Engineer: The target is the HTH LytTR-type domain of VPA0021, an uncharacterized response regulatory protein from Vibrio parahaemolyticus serotype O3:K6: IKATQGDDIHLIATSDVLYFKAEEKYVSVYAQQGKGEVQEYLIRTSLKELIGQLNPEQFWQVHRSSVVQVSKISKVNKDFAGRMFVYVGETKLPVSRASQSLFKGM

The starting antibody Fv, numbered sequentially along each chain, is: VH: QVQLVQSGAEVKKPGASVKVSCKASGYNFRTRAINWMRQAPGQGLEWMGWISAKKDALTYADKFQGRVTFTLDTSISTAYMELSRLRSDDTAVYYCARDSPDEYSPRFDKWGQGTLVTVSS VL: DVVMTQSPLSLPVTLGQPASISCRSSQSLLAKYGDNQLHWYLQKPGQSPQLLIYLASNRHWGVPDRFSGSGSGTDFTLKISRVEAEDVGVYYCMQGIQEPYTFGQGTKLEIK

Co-folded model of the target and the binder:
């Protein structure tokens, strides 16, 4: 994946991606190489277009604004109100009610 | 590598104003709020508020409301904190810090080096 | 405002021995989403604070595993299993449950 950080262009392996987050005019990419610190990059695309290019078995849209690499999820939690969250890297991401079924039978 | 580099130390007289800069690098400046804290000599940390390009919003702690102004210049990835009508008990090291990427757990994972502001007559 | 109270305020320890720091809040830090909004920072001599533990029990990237956090609600503990020379500094807990975000008074850890 070709993404930017400041003035630099970076080639990011999809296997290093923790999650994508939709922003107003771009998509943020959060990636971790090995045991390194999580890095933030951006891609000027829509999340919808990006999802169409990703392996749906490896990357799940958990929220209208968030796509996670499933193998990178460390914890899935549901509170007493029935709200679901996934933890990836050091970040907590909400799971939309429509997407909660993705985690059934896990 | 993420860095927050602040402007240099300042000496001010009571009644003056000070403006501290905080230049960010190594991440997308617009995605994370910048929080401001201060630490009086030999004392603990005090939160002053935050400003966010992403949310197009800011908050000032009530204690500083009316005296503090936060601004951003996103073209140079820089946050500013201006404190007016300075008094001697405003003498402190002022820090900028980057907030977490999610909105559920406010915490500061990168801090500037600090800017000493000394207010003396 | 949420008041954060640390104990002890001064903590002399022998190298290689365990250390423990308590942090209590004037109200619960357990958020609606199930996480305790309590974070620990270390300020080494002459440096700015650095994040150690977030959400009560999670180590921030790069933090050695001899640091651990525990607790829930109003009562929290930071533990160092074996103190090293580089652990010297002032430890702060901070609540993120409501603005203004507030810090404990600090615990100064020193090697005796």
């Amino acid at each position: 994946i070709k993404a930017t950080q400041g003035d630099d262009i970076h080639l990011i392996a999809t296997s290093d991606v923790l999650y994508f987050k939709a922003e107003e005019k771009y998509v943020s990419v959060y990636a971790q190489q090995g045991k390194g610190e999580v890095q933030e990059y951006l891609i000027r695309t829509s999340l919808k277009e990006l999802i169409g290019q990703l392996n749906p078995e490896q990357f799940w849209q958990v929220h209208r604004s968030s796509v996670v690499q499933v193998s990178k999820i460390s914890k899935v939690n549901k509170d007493f109100a029935g709200r679901m969250f996934v933890y990836v890297g050091e970040t907590k991401l909400p799971v939309s009610r429509a997407s909660q079924s993705l985690f059934k039978g896990m | 590598q993420v860095q927050l580099v602040q402007s240099g130390a300042e000496v001010k007289k009571p009644g003056a104003s000070v403006k501290v800069s905080c230049k960010a690098s190594g991440y997308n400046f617009r995605t994370r709020a910048i929080n401001w804290m201060r630490q009086a000599p030999g004392q603990g940390l005090e939160w002053m508020g935050w400003i966010s390009a992403k949310k197009d919003a800011l908050t000032y702690a009530d204690k500083f409301q009316g005296r503090v102004t936060f601004t951003l210049d996103t073209s140079i990835s820089t946050a500013y904190m201006e404190l007016s009508r300075l008094r001697s008990d405003d003498t402190a090291v002022y820090y900028c810090a980057r907030d977490s990427p999610d909105e559920y757990s406010p915490r500061f994972d990168k801090w500037g080096q600090g800017t000493l502001v000394t207010v003396s007559s | 405002d949420v008041v954060m109270t640390q104990s002890p305020l001064s903590l002399p320890v022998t190298l290689g021995q365990p250390a423990s720091i308590s942090c209590r809040s004037s109200q619960s830090l357990l958020a609606k989403y199930g996480d305790n909004q309590l974070h620990w920072y270390l300020q080494k001599p002459g440096q700015s604070p650095q994040l150690l533990i977030y959400l009560a029990s999670n180590r921030h990237w790069g933090v050695p595993d001899r640091f651990s956090g525990s607790g829930s609600g109003t009562d929290f503990t930071l533990k160092i299993s074996r103190v090293e020379a580089e652990d010297v500094g002032v430890y702060y807990c901070m609540q993120g449950i409501q603005e203004p975000y507030t810090f404990g008074q600090g615990t100064k850890l020193e090697i005796k």

Analyst: Every structure and outcome here comes from computational prediction, with nothing measured experimentally.

Engineer: Does heavy-chain p.Gly26His, in CDR-H1, give the target a stronger partner than the starting design?

Analyst: Yes, a slightly stronger one is predicted, and it becomes the running best. Both residues hydrogen-bond to target Gln5 through their backbone, so the contacts don't explain the gain.

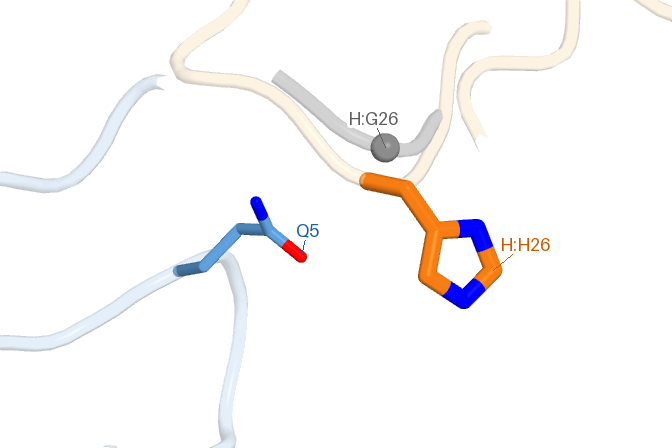
Heavy-chain p.Gly26His near target Gln5, with the old residue gray, the new one orange and the target's blue. In every panel, a dashed line is a polar contact in that particular model; the text goes by what most predictions agree on, which may be fewer bonds.

Engineer: Characterise the binding outcome of heavy-chain p.His26Leu, p.Tyr27Asn and p.Thr31Lys in CDR-H1, plus p.Tyr104Trp in CDR-H3.

Analyst: Predicted binding is greatly impaired. Beforehand, heavy-chain His26 bonds to target Gln5, Tyr27 and Thr31 meet target Glu40, and Tyr104 rests against target Phe85, Lys92 and Pro94. The mutant cannot be placed reliably on the target, and no single mutation can be blamed.

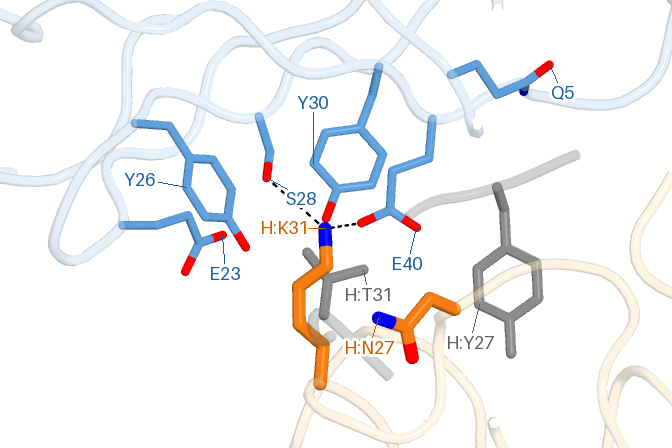
Heavy-chain p.Thr31Lys and p.Tyr27Asn, with target Glu23, Tyr26 and Glu40.

Engineer: True or false: light-chain p.Ile97Val, in CDR-L3, weakens binding.

Analyst: False; predicted binding strengthens, making this the running best. Neither residue touches the target consistently, and heavy-chain Asp102 loses its packing against target Thr91, so the improvement is unexplained.

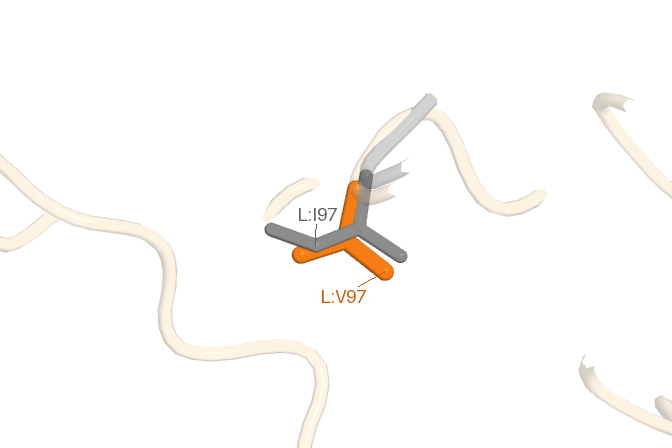
Light-chain p.Ile97Val, with no target residue close enough to draw.

Engineer: Do heavy-chain p.His26Gly, p.Arg32Lys, p.Ser52Leu and p.Pro106Lys, spread across that chain's CDRs, make a stronger partner?

Analyst: Yes, a stronger one in the prediction, and all four are carried forward. The restored Gly26 only grazes target Gln5, Lys32 preserves the salt bridge to target Glu40, and positions 52 and 106 still lack lasting contacts. Heavy-chain Asn28 gains a backbone hydrogen bond to target Glu40, while heavy-chain Arg98 loses its bridge there. The credit belongs to the set.

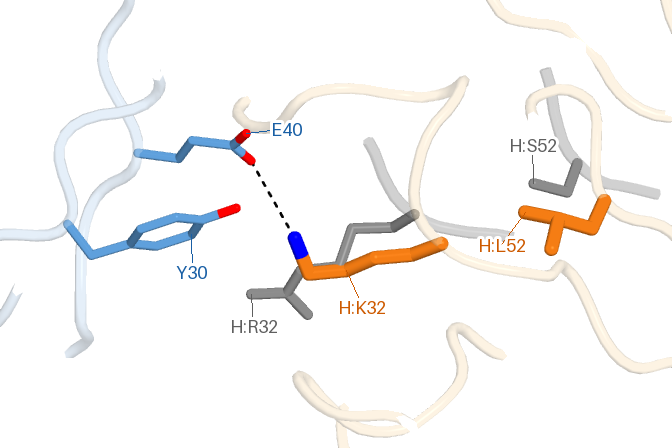
Heavy-chain p.Arg32Lys and p.Ser52Leu, with target Tyr30 and Glu40.

Engineer: Characterise the effect of heavy-chain p.Pro101Lys, in CDR-H3.

Analyst: Modelled binding is greatly impaired. Proline sits against target Thr91, whereas lysine finds no stable partner. The compact, rigid ring may both fit this strand surface and hold the loop in shape.

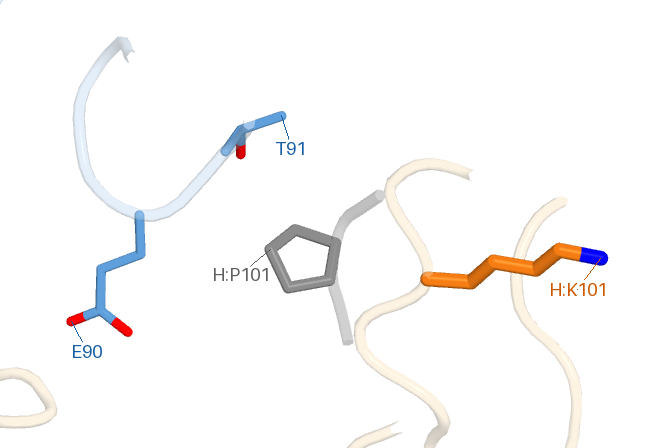
Heavy-chain p.Pro101Lys, with target Glu90 and Thr91.

Engineer: True or false: next door, heavy-chain p.Asp102His makes a weaker binder.

Analyst: True, it is predicted to be far weaker. Histidine keeps aspartate's packing against target Thr91 and Lys92 and its bond to the Lys92 backbone, even adding target Leu93. However, heavy-chain Tyr104 loses contact with that lysine. A small, negative side chain probably suits this spot beside a positive charge.

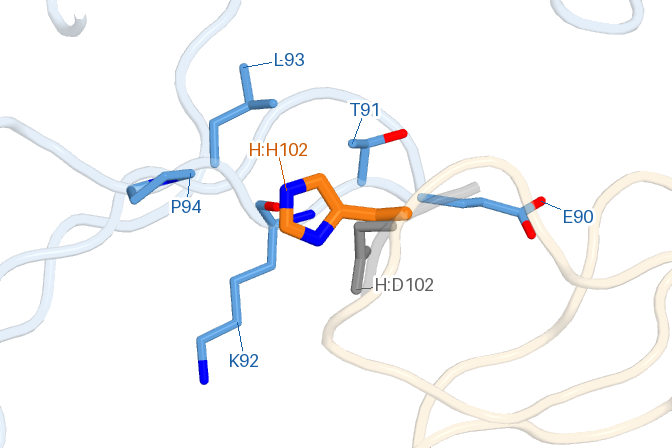
Heavy-chain p.Asp102His, with target Thr91, Lys92 and Leu93.

Engineer: Does heavy-chain p.Thr31Tyr give the target a stronger partner than the running best?

Analyst: No, a weaker one is predicted. Threonine only brushes target Glu23, Tyr26 and Glu40; tyrosine lies against Glu23 and hydrogen-bonds to target Glu24. But heavy-chain Asn28 loses its hydrogen bonds to target Tyr26 and Glu40, suggesting that the added bulk displaces CDR-H1.

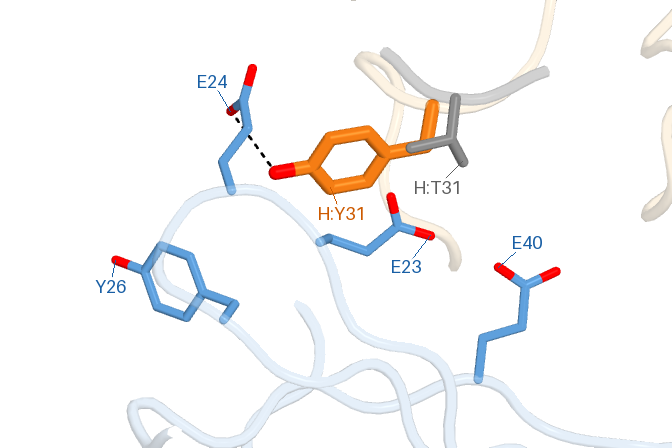
Heavy-chain p.Thr31Tyr, with target Glu23, Glu24, Tyr26 and Glu40.

Engineer: Characterise binding after light-chain p.Trp61Tyr, in CDR-L2.

Analyst: Computed binding is impaired. Tyrosine retains the packing against target Gly36 and Glu37 and the backbone bond to target Glu90, and adds a hydrogen bond to Glu37. Tryptophan's broader ring may cover this target loop better, outweighing the extra bond.

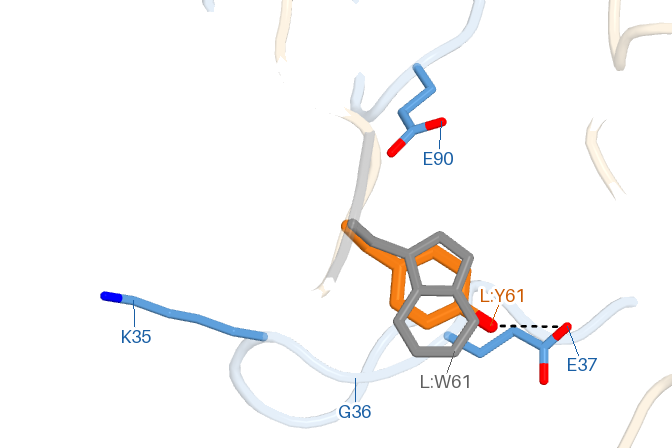
Light-chain p.Trp61Tyr, with target Lys35, Gly36, Glu37 and Glu90.

Engineer: True or false: light-chain p.Asp35Phe, in CDR-L1, weakens binding.

Analyst: True, predicted binding becomes far weaker. Aspartate hydrogen-bonds to target Tyr87 and forms a salt bridge with target Lys92. Phenylalanine's side chain can do neither, which is a plausible cause, though the mutant's placement is too uncertain to describe.

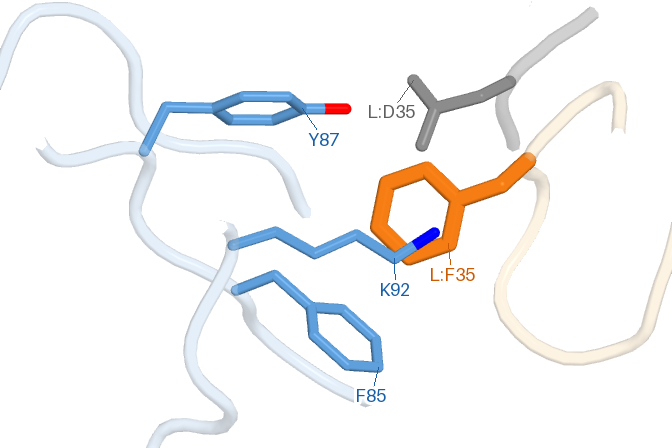
Light-chain p.Asp35Phe, with target Phe85, Tyr87 and Lys92.

Engineer: Does heavy-chain p.Ala57Leu, in CDR-H2, make a stronger partner?

Analyst: No, a weaker one is expected. Neither residue has a persistent target contact, and the light chain actually gains contacts, so the interface offers no clear explanation.

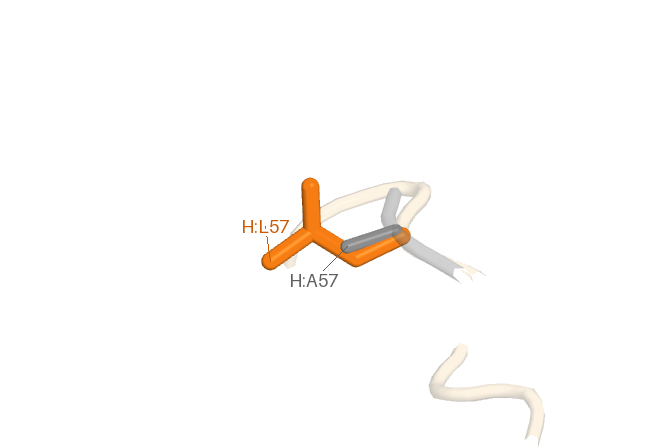
Heavy-chain p.Ala57Leu, with no target residue near enough to show.

Engineer: Characterise the outcome of heavy-chain p.Asp99Asn, in CDR-H3.

Analyst: Predicted binding improves, and this mutant becomes the running best. Position 99 makes no steady contact either way, but heavy-chain Asn28, Thr31 and Pro101 now nestle against target Tyr26, Glu23 and Tyr30, respectively. Removing a negative charge may help the loops settle on this glutamate-rich surface.

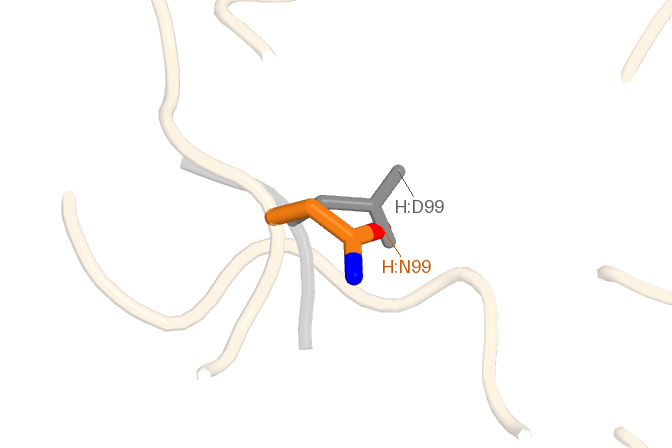
Heavy-chain p.Asp99Asn, with no target residue within drawing range.

Engineer: True or false: heavy-chain p.Thr31Ile makes a weaker binder.

Analyst: True, it is modelled as weaker. Isoleucine touches target Glu23 just as threonine does, yet heavy-chain Asn28 again loses its hydrogen bonds to target Tyr26 and Glu40. As with tyrosine, a larger residue seems to unsettle the loop.

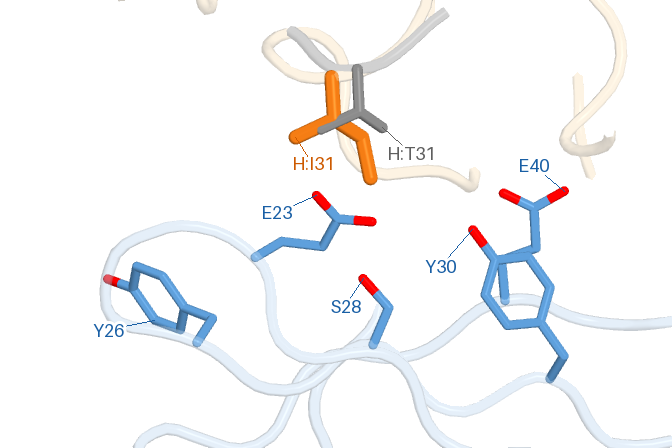
Heavy-chain p.Thr31Ile, with target Glu23, Tyr26 and Glu40.

Engineer: Does heavy-chain p.Arg107Ile, in CDR-H3, give the target a stronger partner?

Analyst: No, the prediction is a weaker one. Arginine hydrogen-bonds to the backbone of target Glu90, while isoleucine holds no lasting contact, and light-chain His60 also stops packing against that glutamate. Reaching this target loop probably takes a long hydrogen-bond donor.

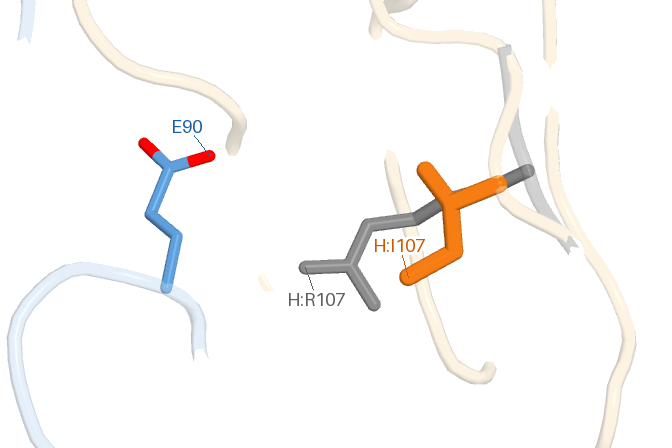
Heavy-chain p.Arg107Ile, with target Glu90.

Engineer: Characterise binding after heavy-chain p.Tyr104Ser.

Analyst: Predicted binding is slightly impaired. Tyrosine lies across target Phe85, Lys92 and Pro94, whereas serine merely skims Lys92. New contacts, from light-chain Lys32 to target Arg83 and light-chain Asp35 to target Lys92, may cushion the loss of the ring.

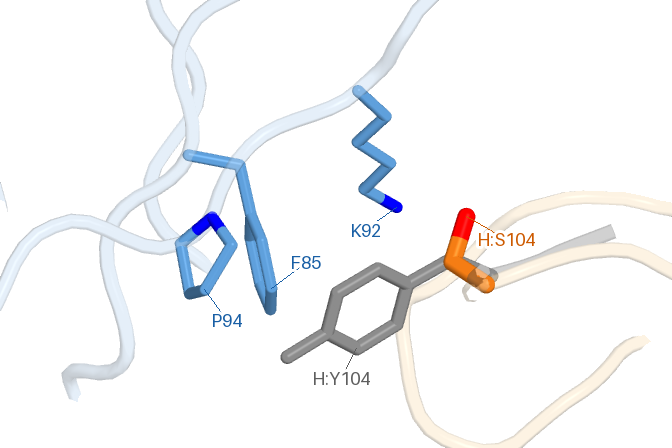
Heavy-chain p.Tyr104Ser, with target Phe85, Lys92 and Pro94.

Engineer: True or false: light-chain p.Tyr33Asp, in CDR-L1, weakens binding.

Analyst: False; predicted binding barely shifts, and the running best keeps tyrosine. Its ring leans on target Arg83 and Phe85, and its backbone bonds to target Lys92. Aspartate replaces these with packing and a salt bridge to Lys92, apparently an even trade.

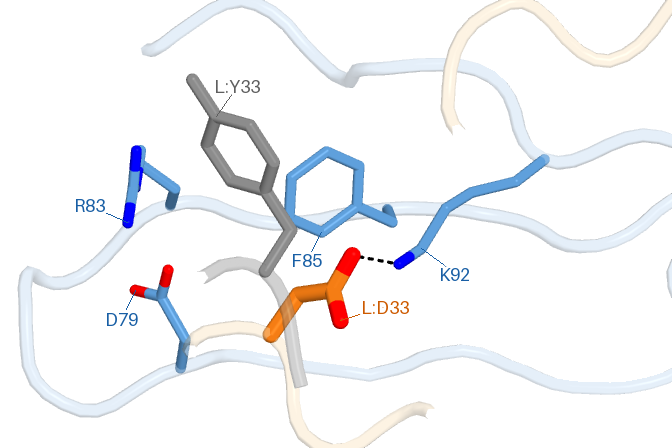
Light-chain p.Tyr33Asp, with target Arg83, Phe85 and Lys92.

Engineer: Which design is best overall?

Analyst: The one carrying light-chain p.Ile97Val with heavy-chain p.Arg32Lys, p.Ser52Leu, p.Asp99Asn and p.Pro106Lys; heavy-chain position 26 is back to glycine. It is predicted to bind far better than the start, with a confidently modelled interface.

Its sequence is: VH: QVQLVQSGAEVKKPGASVKVSCKASGYNFRTKAINWMRQAPGQGLEWMGWILAKKDALTYADKFQGRVTFTLDTSISTAYMELSRLRSDDTAVYYCARNSPDEYSKRFDKWGQGTLVTVSS VL: DVVMTQSPLSLPVTLGQPASISCRSSQSLLAKYGDNQLHWYLQKPGQSPQLLIYLASNRHWGVPDRFSGSGSGTDFTLKISRVEAEDVGVYYCMQGVQEPYTFGQGTKLEIK

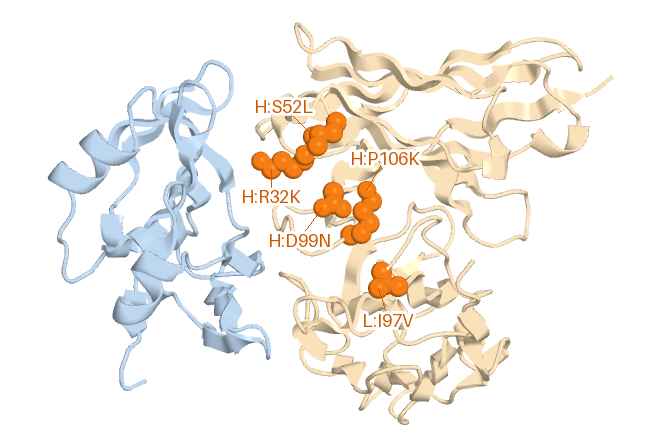
The final complex, with the target pale blue, the binder pale orange and side chains that differ from the start as orange spheres.

Engineer: What does this target want from a binder?

Analyst: The predictions favor small acidic residues around target Lys92, namely heavy-chain Asp102 and light-chain Asp35, along with a rigid heavy-chain Pro101 by target Tyr30. Replacing these carries the largest single-mutation penalties. They also favor a broad aromatic at light-chain 61 over target Gly36 and Glu37, and a long donor at heavy-chain 107 for the target Glu90 backbone. Heavy-chain 31 does best as a small threonine, with nearby Asn28 keeping its hydrogen bonds.

Heavy-chain Arg30, Lys32, Lys54 and Lys110 pair with target Glu24, Glu40, Glu23 and Glu37, though no mutant isolates their worth. The ring at heavy-chain 104 helps modestly, light-chain 33 accepts tyrosine or aspartate, and heavy-chain 99 prefers neutral asparagine to aspartate.

The predictions argue against bulk at heavy-chain 31 or 57, rings in place of the key aspartates, and adding contacts at the expense of established hydrogen bonds.